# Shaping a Minibinder for an Archaeal Radical SAM Protein

The target is an archaeal radical SAM core domain-containing protein, possibly just one domain of it.

Target sequence: MVKFVDLLLTRIKPNCAVWEITLKCNSRCIHCGSDAGLARSAELSTNEALRLVKDLKSCGYKGVALMGGEPLLRDDWYDIAKEVKNQKMQLSIITNGLNLDKYIQEVKELKTDCISLSLDGGKAETHDYLRGIRGSFDKTIKLIYLLRKEHLPVSVITSVSKINFKEINMIKKTLTDMNVAWQIQLAVPIGRFRKELVISREEYYTLALFIAINHKKYSYRRLPLIGAHCFGYFSRFIPNLGLNPWIGCQAGHSVLGIQSNGNIKGCLTLPDEFIEGNIRKESLNNILKRLKIKRYPLRNFCQQCDISDDCKGGCTGTSLAFKSFKNPYCLRAIENGFLNYNPMPINRRIDSTLSKLNNIFNL

Starting binder: MSEEVYEDLLLFLSIFSDYPKFRKIKKKLEELFKKGKLSKEFFRELAEIFADYEDNDEFYDLLLAFIYLVGYEEIEEQKD

Computed backbone of the complex, before any changes:
């Protein structure tokens, strides 16, 4: 059997650029953080994009993740991807999969290091609703089988919201033994995603536990599972949930966000007010010099936290997406809240439990 | 409950094994998990275990939420 974990680990190297090559998309996902649909008015030309690939290599990048809207809708996506490989960088393609069956030979010829597909439901109804495309669940499942038959490395990404939270274990069962990796991330209130559909802090912590437990069960072969950087907070109980130990947010350091019009920011999740420069106006190297010295102030909770020097405040992009909240997601902050004892009378505890169970059993 | 859900619940307990207030109820929880379908009686016994110990209500709510997450399909089957 091919060492599946080794194939996936080859796609994850430090100094990776995440590049929105177009904002054009053929899907209207409810949780789209970039509100993708129409191309930007001034997207990079082919020649500008090929030059940027060379500049990324010269600046020390080891990999490029092509995404977007839908990267396969950009006519010259193959030329860009080929140049990434010509520069001996790792190539990842993050796609909704709708056009991928047309390009299986191209992604094989490129020796693509990882293809990432979205699976957002345990049932077709849920996935298709979230993605805005009927039939996309079944197509995604068929594509996973096709890609794995072709020995292409596959990672599956799930964006969790109140809509699909209850189905996460069903998604696990679907992906187990399909020879894929699985990354779980939060749907955060940027772009099209509505704040009301964000999971609760209790649901977030429950999801972190789910990831940790499945790390213990699948750490070697059956389903490599990680949390995205939105789980990059330290916990009193929960071990590291990512591929690598958390060393603080890497936006503008080992991670770079590139918009399709040449705007550079530390991470694509950051608001546009954090655009540092544009590659049409100055060299990438000069922009990176400013990004690498940029620091974000710790928030009030982090200023008093005894591990803030190690954690460095968690994921900046997630924190800024919840800027209207005073207590963003943080495993340790949640733990401080529930480790304080507030007993309720025994009869009220039993009644509260039975009320919760009635809601579960009546669903 | 399925062997997968049972294993998940035991792994949940292992994550909190060093939490001192939890040790007093860990054995009772393990005994409950061995008995059980995820029935109304299971959840009543769960509530009674926590009612006998002056532990954090939010820890109990966390366990309940986790059982719901991993056991959702089996809980739905009990409605029939």
């Amino acid at each position: 059997m091919v060492k599946f974990v080794d194939l996936l680990l080859t796609r994850i190297k430090p100094n990776c650029a995440v590049w929105e090559i177009t904002l054009k998309c053929n899907s209207r996902c409810i949780h789209c953080g970039s509100d993708a649909g129409l191309a930007r008015s001034a997207e990079l030309s082919t020649n500008e994009a090929l030059r940027l690939v060379k500049d990324l290599k010269s600046c020390g990048y080891k990999g490029v993740a092509l995404m977007g809207g839908e990267p396969l809708l950009r006519d010259d996506w193959y030329d860009i991807a080929k140049e990434v490989k010509n520069q001996k960088m790792q190539l990842s393609i993050i796609t909704n999969g709708l056009n991928l069956d047309k390009y299986i030979q191209e992604v094989k010829e490129l020796k693509t290091d990882c293809i990432s597909l979205s699976l957002d439901g345990g049932k077709a109804e849920t996935h298709d609703y979230l993605r805005g495309i009927r039939g996309s669940f079944d197509k995604t499942i068929k594509l996973i089988y096709l890609l794995r038959k072709e020995h292409l490395p596959v990672s599956v990404i799930t964006s969790v919201s109140k809509i699909n939270f209850k189905e996460i274990n069903m998604i696990k069962k679907t992906l187990t033994d399909m020879n894929v990796a699985w990354q779980i991330q939060l749907a955060v209130p940027i772009g099209r995603f509505r704040k009301e559909l964000v999971i609760s802090r209790e649901e977030y912590y429950t999801l972190a536990l789910f990831i940790a437990i499945n790390h213990k069960k699948y750490s070697y072969r059956r389903l490599p599972l990680i949390g995205a950087h939105c789980f990059g907070y330290f916990s009193r109980f929960i071990p590291n949930l990512g591929l690598n130990p958390w060393i603080g947010c890497q936006a503008g350091h080992s991670v770079l966000g590139i918009q399709s019009n040449g705007n550079i920011k530390g991470c694509l999740t950051l608001p546009d007010e954090f655009i540092e420069g544009n590659i049409r106006k100055e060299s990438l190297n000069n922009i990176l010099k400013r990004l690498k010295i940029k620091r974000y102030p710790l928030r009030n909770f982090c200023q008093q936290c005894d591990i803030s020097d190690d954690c460095k405040g968690g994921c900046t992009g997630t924190s800024l997406a919840f800027k209207s909240f005073k207590n963003p997601y943080c495993l340790r902050a949640i733990e401080n809240g529930f480790l304080n004892y507030n007993p309720m009378p025994i009869n009220r505890r039993i009644d509260s439990t039975l009320s919760k169970l009635n809601n579960i059993f009546n669903l | 409950m399925s062997e997968e859900v049972y294993e998940d619940l035991l792994l949940f307990l292992s994550i909190f094994s060093d939490y001192p207030k939890f040790r007093k109820i860990k054995k009772k929880l393990e005994e409950l998990f061995k008995k059980g379908k995820l029935s109304k009686e299971f959840f009543r016994e769960l509530a009674e275990i926590f009612a006998d110990y002056e532990d954090n209500d939010e820890f109990y709510d966390l366990l309940l939420a986790f059982i719901y997450l991993v056991g959702y399909e089996e809980i739905e089957e009990q409605k029939d």

All structures and binding effects described here are inferred by computation, not observed in experiments.

## Helices 1 and 4 against the target's helices

The first design makes the edit F16H. In the starting binder, our initial parent, Phe16 sits on helix 1 and packs against the target's Leu209 and Phe237. Applied to this binder, F16H is predicted to yield a looser binder of the target. The complex cannot be modelled reliably, so we have no new contacts to inspect. Histidine is aromatic but smaller and more polar than phenylalanine, which probably makes it a poor partner for two hydrophobic side chains. The parent stays.

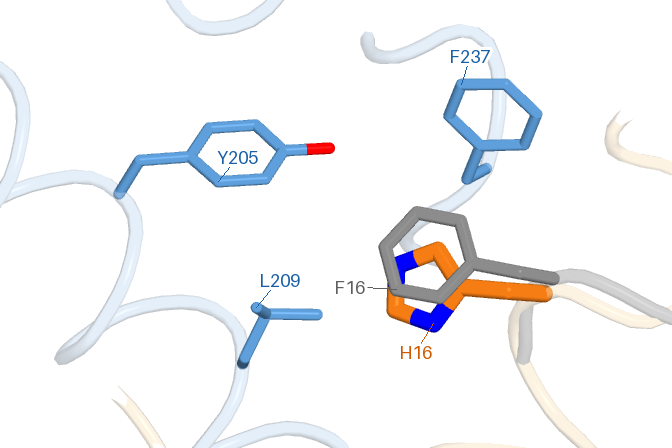
F16H overlaid on the parent's pose near the target's Tyr205, Leu209 and Phe237, with the old side chain in gray, the new one in orange and target residues in blue. Only one of the repeated predictions is pictured each time, with dashes for its possible hydrogen bonds; the discussion ignores those that don't recur across predictions.

One turn back along the helix, F12Q replaces a phenylalanine that also rests on the target's Leu209. Carrying F12Q, the modelled complex appears far less stable than the parent's, and the edit is dropped. No dependable binding arrangement emerges. A likely reason is that glutamine's amide needs hydrogen-bond partners, which a leucine side chain cannot supply.

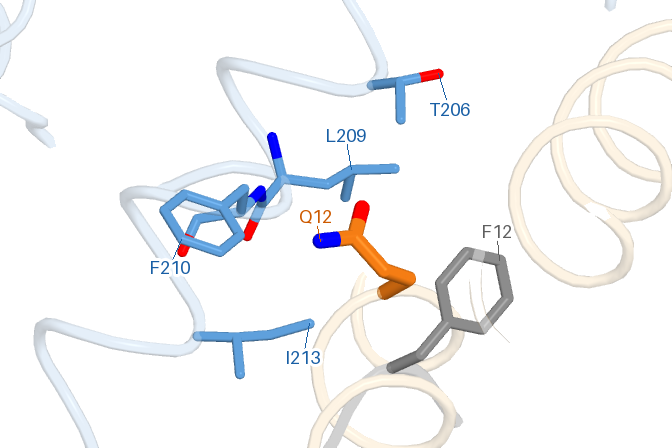
F12Q overlaid on the parent's pose, with the target's Thr206, Leu209, Phe210 and Ile213.

F12H puts a different ring in place of the same Phe12, against the target's Leu209. After this edit the predicted interface is plausibly much less stable, so the parent is unchanged. Again the binder's placement is uncertain. Taken together, glutamine and histidine suggest that position 12 needs a nonpolar surface and that a ring alone is not enough.

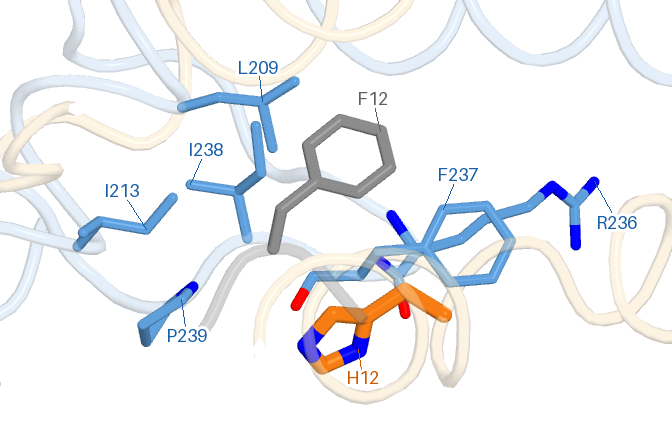
F12H overlaid on the parent's pose, with target residues including Leu209, Ile213 and Phe237.

On helix 4, L69R replaces a leucine that nestles among the target's Phe165, Ile168, Thr206 and Phe210. L69R is expected to give a much looser binder and is not kept. There is no trustworthy model of this complex, but arginine would bring a long, charged side chain into a largely hydrophobic pocket. Stripping water from a charge is costly unless an opposite charge compensates.

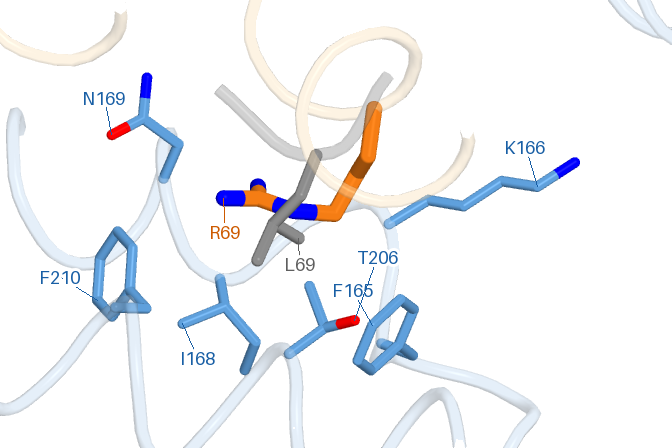
L69R overlaid on the parent's pose, with target residues including Phe165, Ile168, Thr206 and Phe210.

Back on helix 1, D8M replaces an aspartate that forms salt bridges with the target's Lys172 and Lys217. With D8M, the computed complex appears far less stable, and the parent stands. The binder finds no well-defined position. Neutral methionine cannot form those salt bridges, which may explain the loss: hydrophobic side chains help only where the opposing surface suits them.

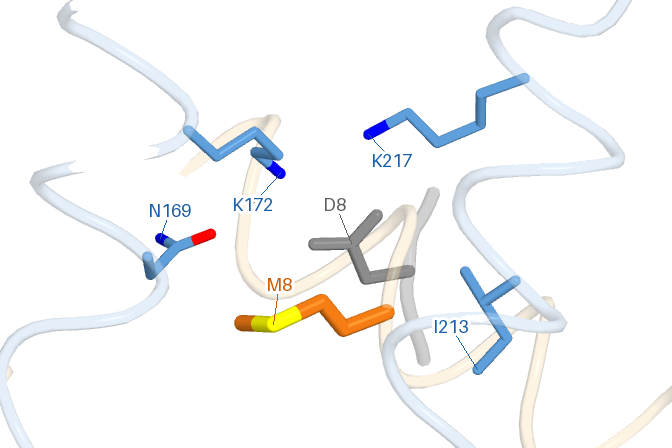
D8M overlaid on the parent's pose, with the target's Asn169, Lys172, Ile213 and Lys217.

The next design pairs L69S with E76D, both on helix 4. Leu69 fills the pocket around the target's Phe165 and Phe210, while Glu76 only grazes the target's Ile360. The modelled interface after these edits is plausibly less stable, and neither is retained. The geometry is uncertain and the two effects cannot be separated. Still, small, polar serine would leave the pocket underfilled, and like arginine it gives up leucine's hydrophobic fit.

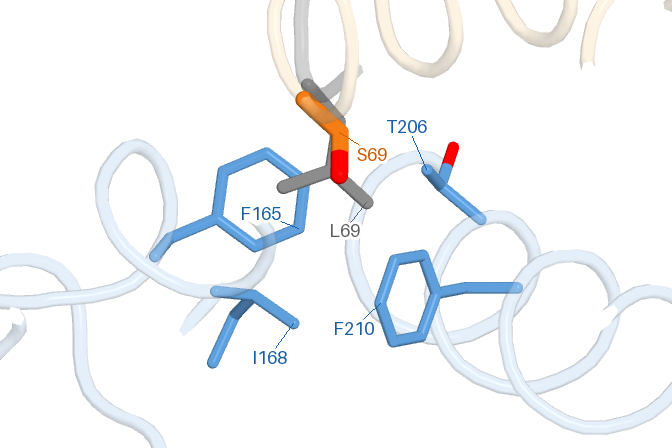
L69S with the target's Phe165, Ile168, Thr206 and Phe210.

F16H now returns alongside E73V. Phe16 lies against the target's Leu209 and Phe237, and Glu73, on helix 4, touches the target's Met170 and forms a salt bridge with its Lys173. The pair is predicted to yield a far looser binder, so we keep the parent. The drop exceeds that of F16H alone, which suggests an added cost from E73V, perhaps because valine cannot pair with Lys173. Neither design gives a reliable structure, so this reading is tentative.

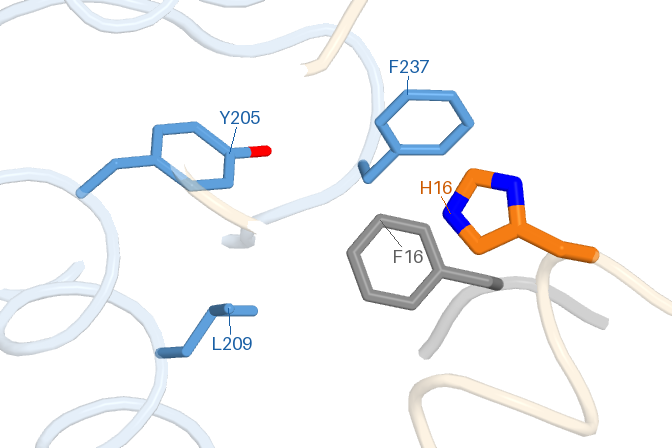
F16H, from the design that also carries E73V, overlaid on the parent's pose with the target's Tyr205, Leu209 and Phe237.

## The start and middle of helix 4

D57K and E58G change neighbours at the start of helix 4. Asp57 forms a salt bridge with the target's Arg349, while Glu58 leans on the target's Phe338 and hydrogen-bonds to its backbone. Carrying both edits, the predicted complex appears far more stable, and this design becomes the parent.

Lys57 now lies along the target's Tyr341, Pro343, Met344 and Arg349, and Gly58 only brushes Phe338. Elsewhere, the binder's Glu4 gains a backbone hydrogen bond with the target's Lys217, and its Phe43 meets the target's Phe361. Lysine's long hydrocarbon stem may provide useful packing, and glycine may let the binder settle differently. We cannot credit either edit alone, but note that the prediction improves even though a salt bridge is given up.

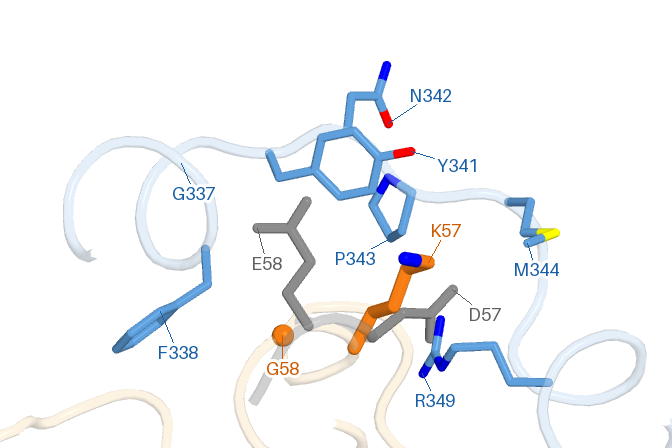
D57K and E58G, with target residues including Phe338, Tyr341, Pro343, Met344 and Arg349.

A65T edits the middle of helix 4, where Ala65 makes only glancing contact with the target's Thr206. The computed interface after A65T is plausibly more stable, and the edit joins the parent. Thr65 packs against the target's Phe165, Glu202, Glu203 and Thr206 and hydrogen-bonds to Glu202. Threonine probably suits this mixed surface because it offers both a methyl group and a hydroxyl in space that alanine leaves empty.

The gain comes despite some apparent costs. The binder's Asp61 now sits near the like-charged Glu202, Lys57 leaves the target's Pro343, and Asp8 loses its salt bridge to the target's Lys172. That particular bridge therefore seems dispensable.

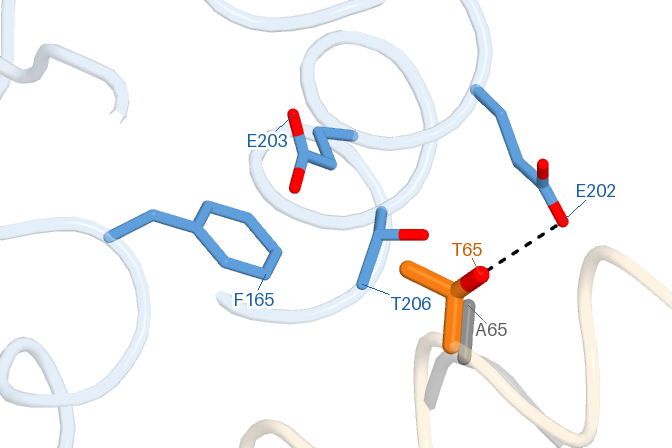
A65T with the target's Phe165, Glu202, Glu203 and Thr206.

## The loops and the rim of the interface

The following design combines E54P and D61N. Glu54, in the loop before helix 4, rests on the target's Pro343 and Arg349. Asp61, on helix 4, is close to the target's Glu202 and forms a salt bridge with its Lys356. These edits are predicted to yield a binder about equivalent to the parent, and they are not adopted.

Pro54 makes no lasting contact, and Asn61 only skims Glu202 and Arg349. The binder's Tyr68 gains packing on the target's Phe165 and Lys356, but its Ala47 and Tyr60 leave the target's Thr353, and its Lys21 loses a hydrogen bond to the backbone of the target's Leu339. Neutralizing Asp61 removes a repulsion and an attraction together, so gains and losses may simply cancel.

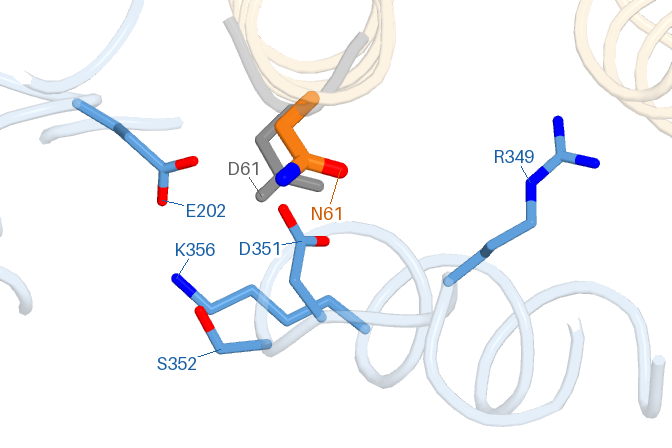
D61N with target residues including Glu202, Arg349 and Lys356.

Next come D55A and Y72I. Asp55, in the same loop, lightly touches the target's Tyr341 and Pro343, and Tyr72, on helix 4, packs on the target's Lys166. With both edits, the modelled complex appears about as stable as the parent's, and the parent stays. Ala55 has no persistent partner, while Ile72 still packs on Lys166. Some contacts lapse elsewhere, including Thr65's packing on the target's Glu202, with little net effect. Lying against a lysine's stem apparently does not require an aromatic ring.

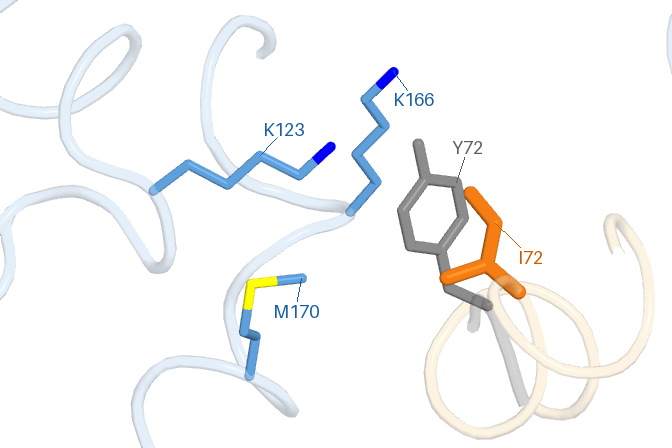
Y72I with the target's Lys123, Lys166 and Met170.

Y19E, R44E, N56L and D61N arrive together. Tyr19, in the loop after helix 1, packs on the target's Phe237 and Leu339. Arg44 on helix 3 and Asn56 in the loop before helix 4 have no consistent target contact in the parent, and Asp61 still lies between the target's Glu202 and Lys356. After these edits the predicted interface is plausibly more stable, and all four pass into the new parent.

The binder shifts on the target. Glu19 forms a salt bridge with the target's Arg236 and packs on its Phe237 and Tyr341, Asn61 rests on its Phe338, and Glu44 and Leu56 make no regular contact. The binder's Lys21 moves its hydrogen bond from the backbone of Leu339 to that of Asn340, while its Lys40 leaves the target's Phe361 and Leu363. The new charge pair is an attractive explanation, but no design isolates it, and D61N has already appeared in a combination with no predicted gain.

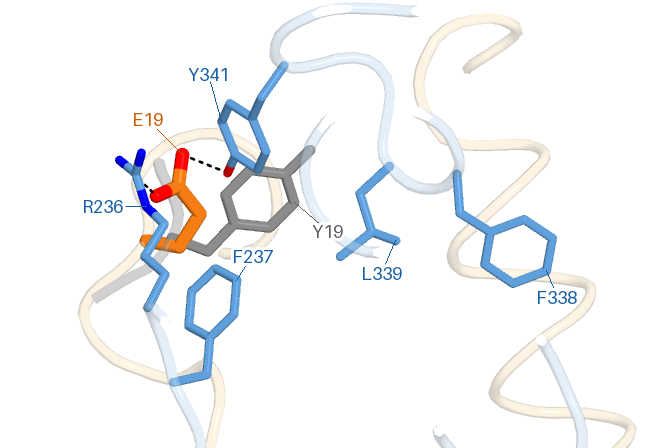
Y19E with the target's Arg236, Phe237, Phe338, Leu339 and Tyr341.

E4Q and L11Y take us back to helix 1. Glu4 grazes the target's Lys173 and Lys217, and Leu11 packs against its Ile213, Lys216 and Lys217. Applied to the parent, these edits are expected to yield a looser binder, and both are discarded. Gln4 makes a backbone hydrogen bond with Lys217, Tyr11 keeps leucine's partners, and the binder's Glu7 trades packing on Lys217 for a salt bridge. These contacts do not explain the decline. Tyrosine's bulk or the loss of a negative charge near the lysines could contribute.

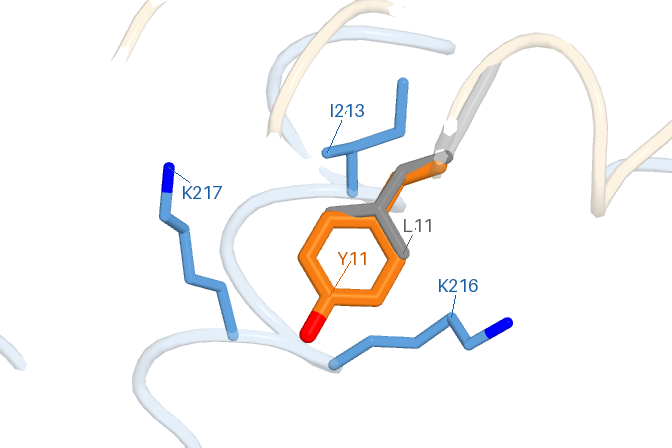
L11Y with the target's Ile213, Lys216 and Lys217.

## The whole interface

The best design overall carries Y19E, R44E, N56L, D57K, E58G, D61N and A65T. It is predicted to bind far better than the starting binder, and its interface is modelled with confidence.

Final binder: MSEEVYEDLLLFLSIFSDEPKFRKIKKKLEELFKKGKLSKEFFEELAEIFADYEDLKGFYNLLLTFIYLVGYEEIEEQKD

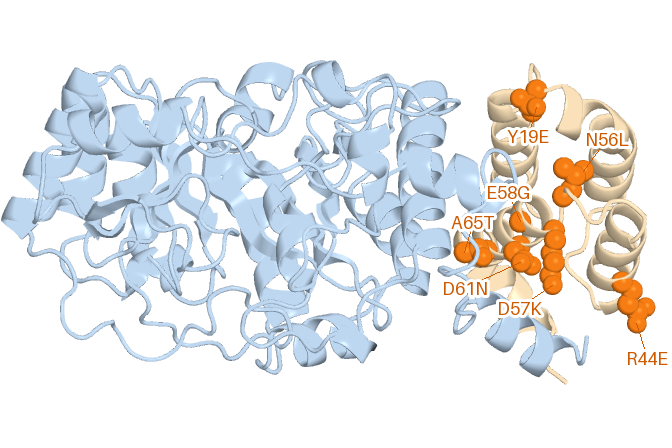
The final complex, with the target in pale blue, the binder in pale orange and the side chains that differ from the start as orange spheres.

The predictions favor a hydrophobic core built from helices 1 and 4. The binder's Leu11, Phe12, Ile15, Phe16, Leu62 and Phe66 cover the patch around the target's Leu209, Ile213 and Phe237, and Leu69 fills the site beside the target's Phe165 and Phe210. Small, polar Thr65 suits the neighbouring surface near the target's Glu203 and Thr206.

Around this core, the models favor acidic side chains facing the target's basic ones: Asp8 with Lys217, Glu73 with Lys173 and, on less direct evidence, Glu19 with Arg236. Lys57 and Gly58 are favored as a pair, although neither is a main contact in the final model. Positions 54, 55 and 72 appear more tolerant. The predictions argue against polar or charged replacements at 12, 16 and 69, against hydrophobic replacements for the acids at 8 and probably 73, and against combining Gln4 with Tyr11.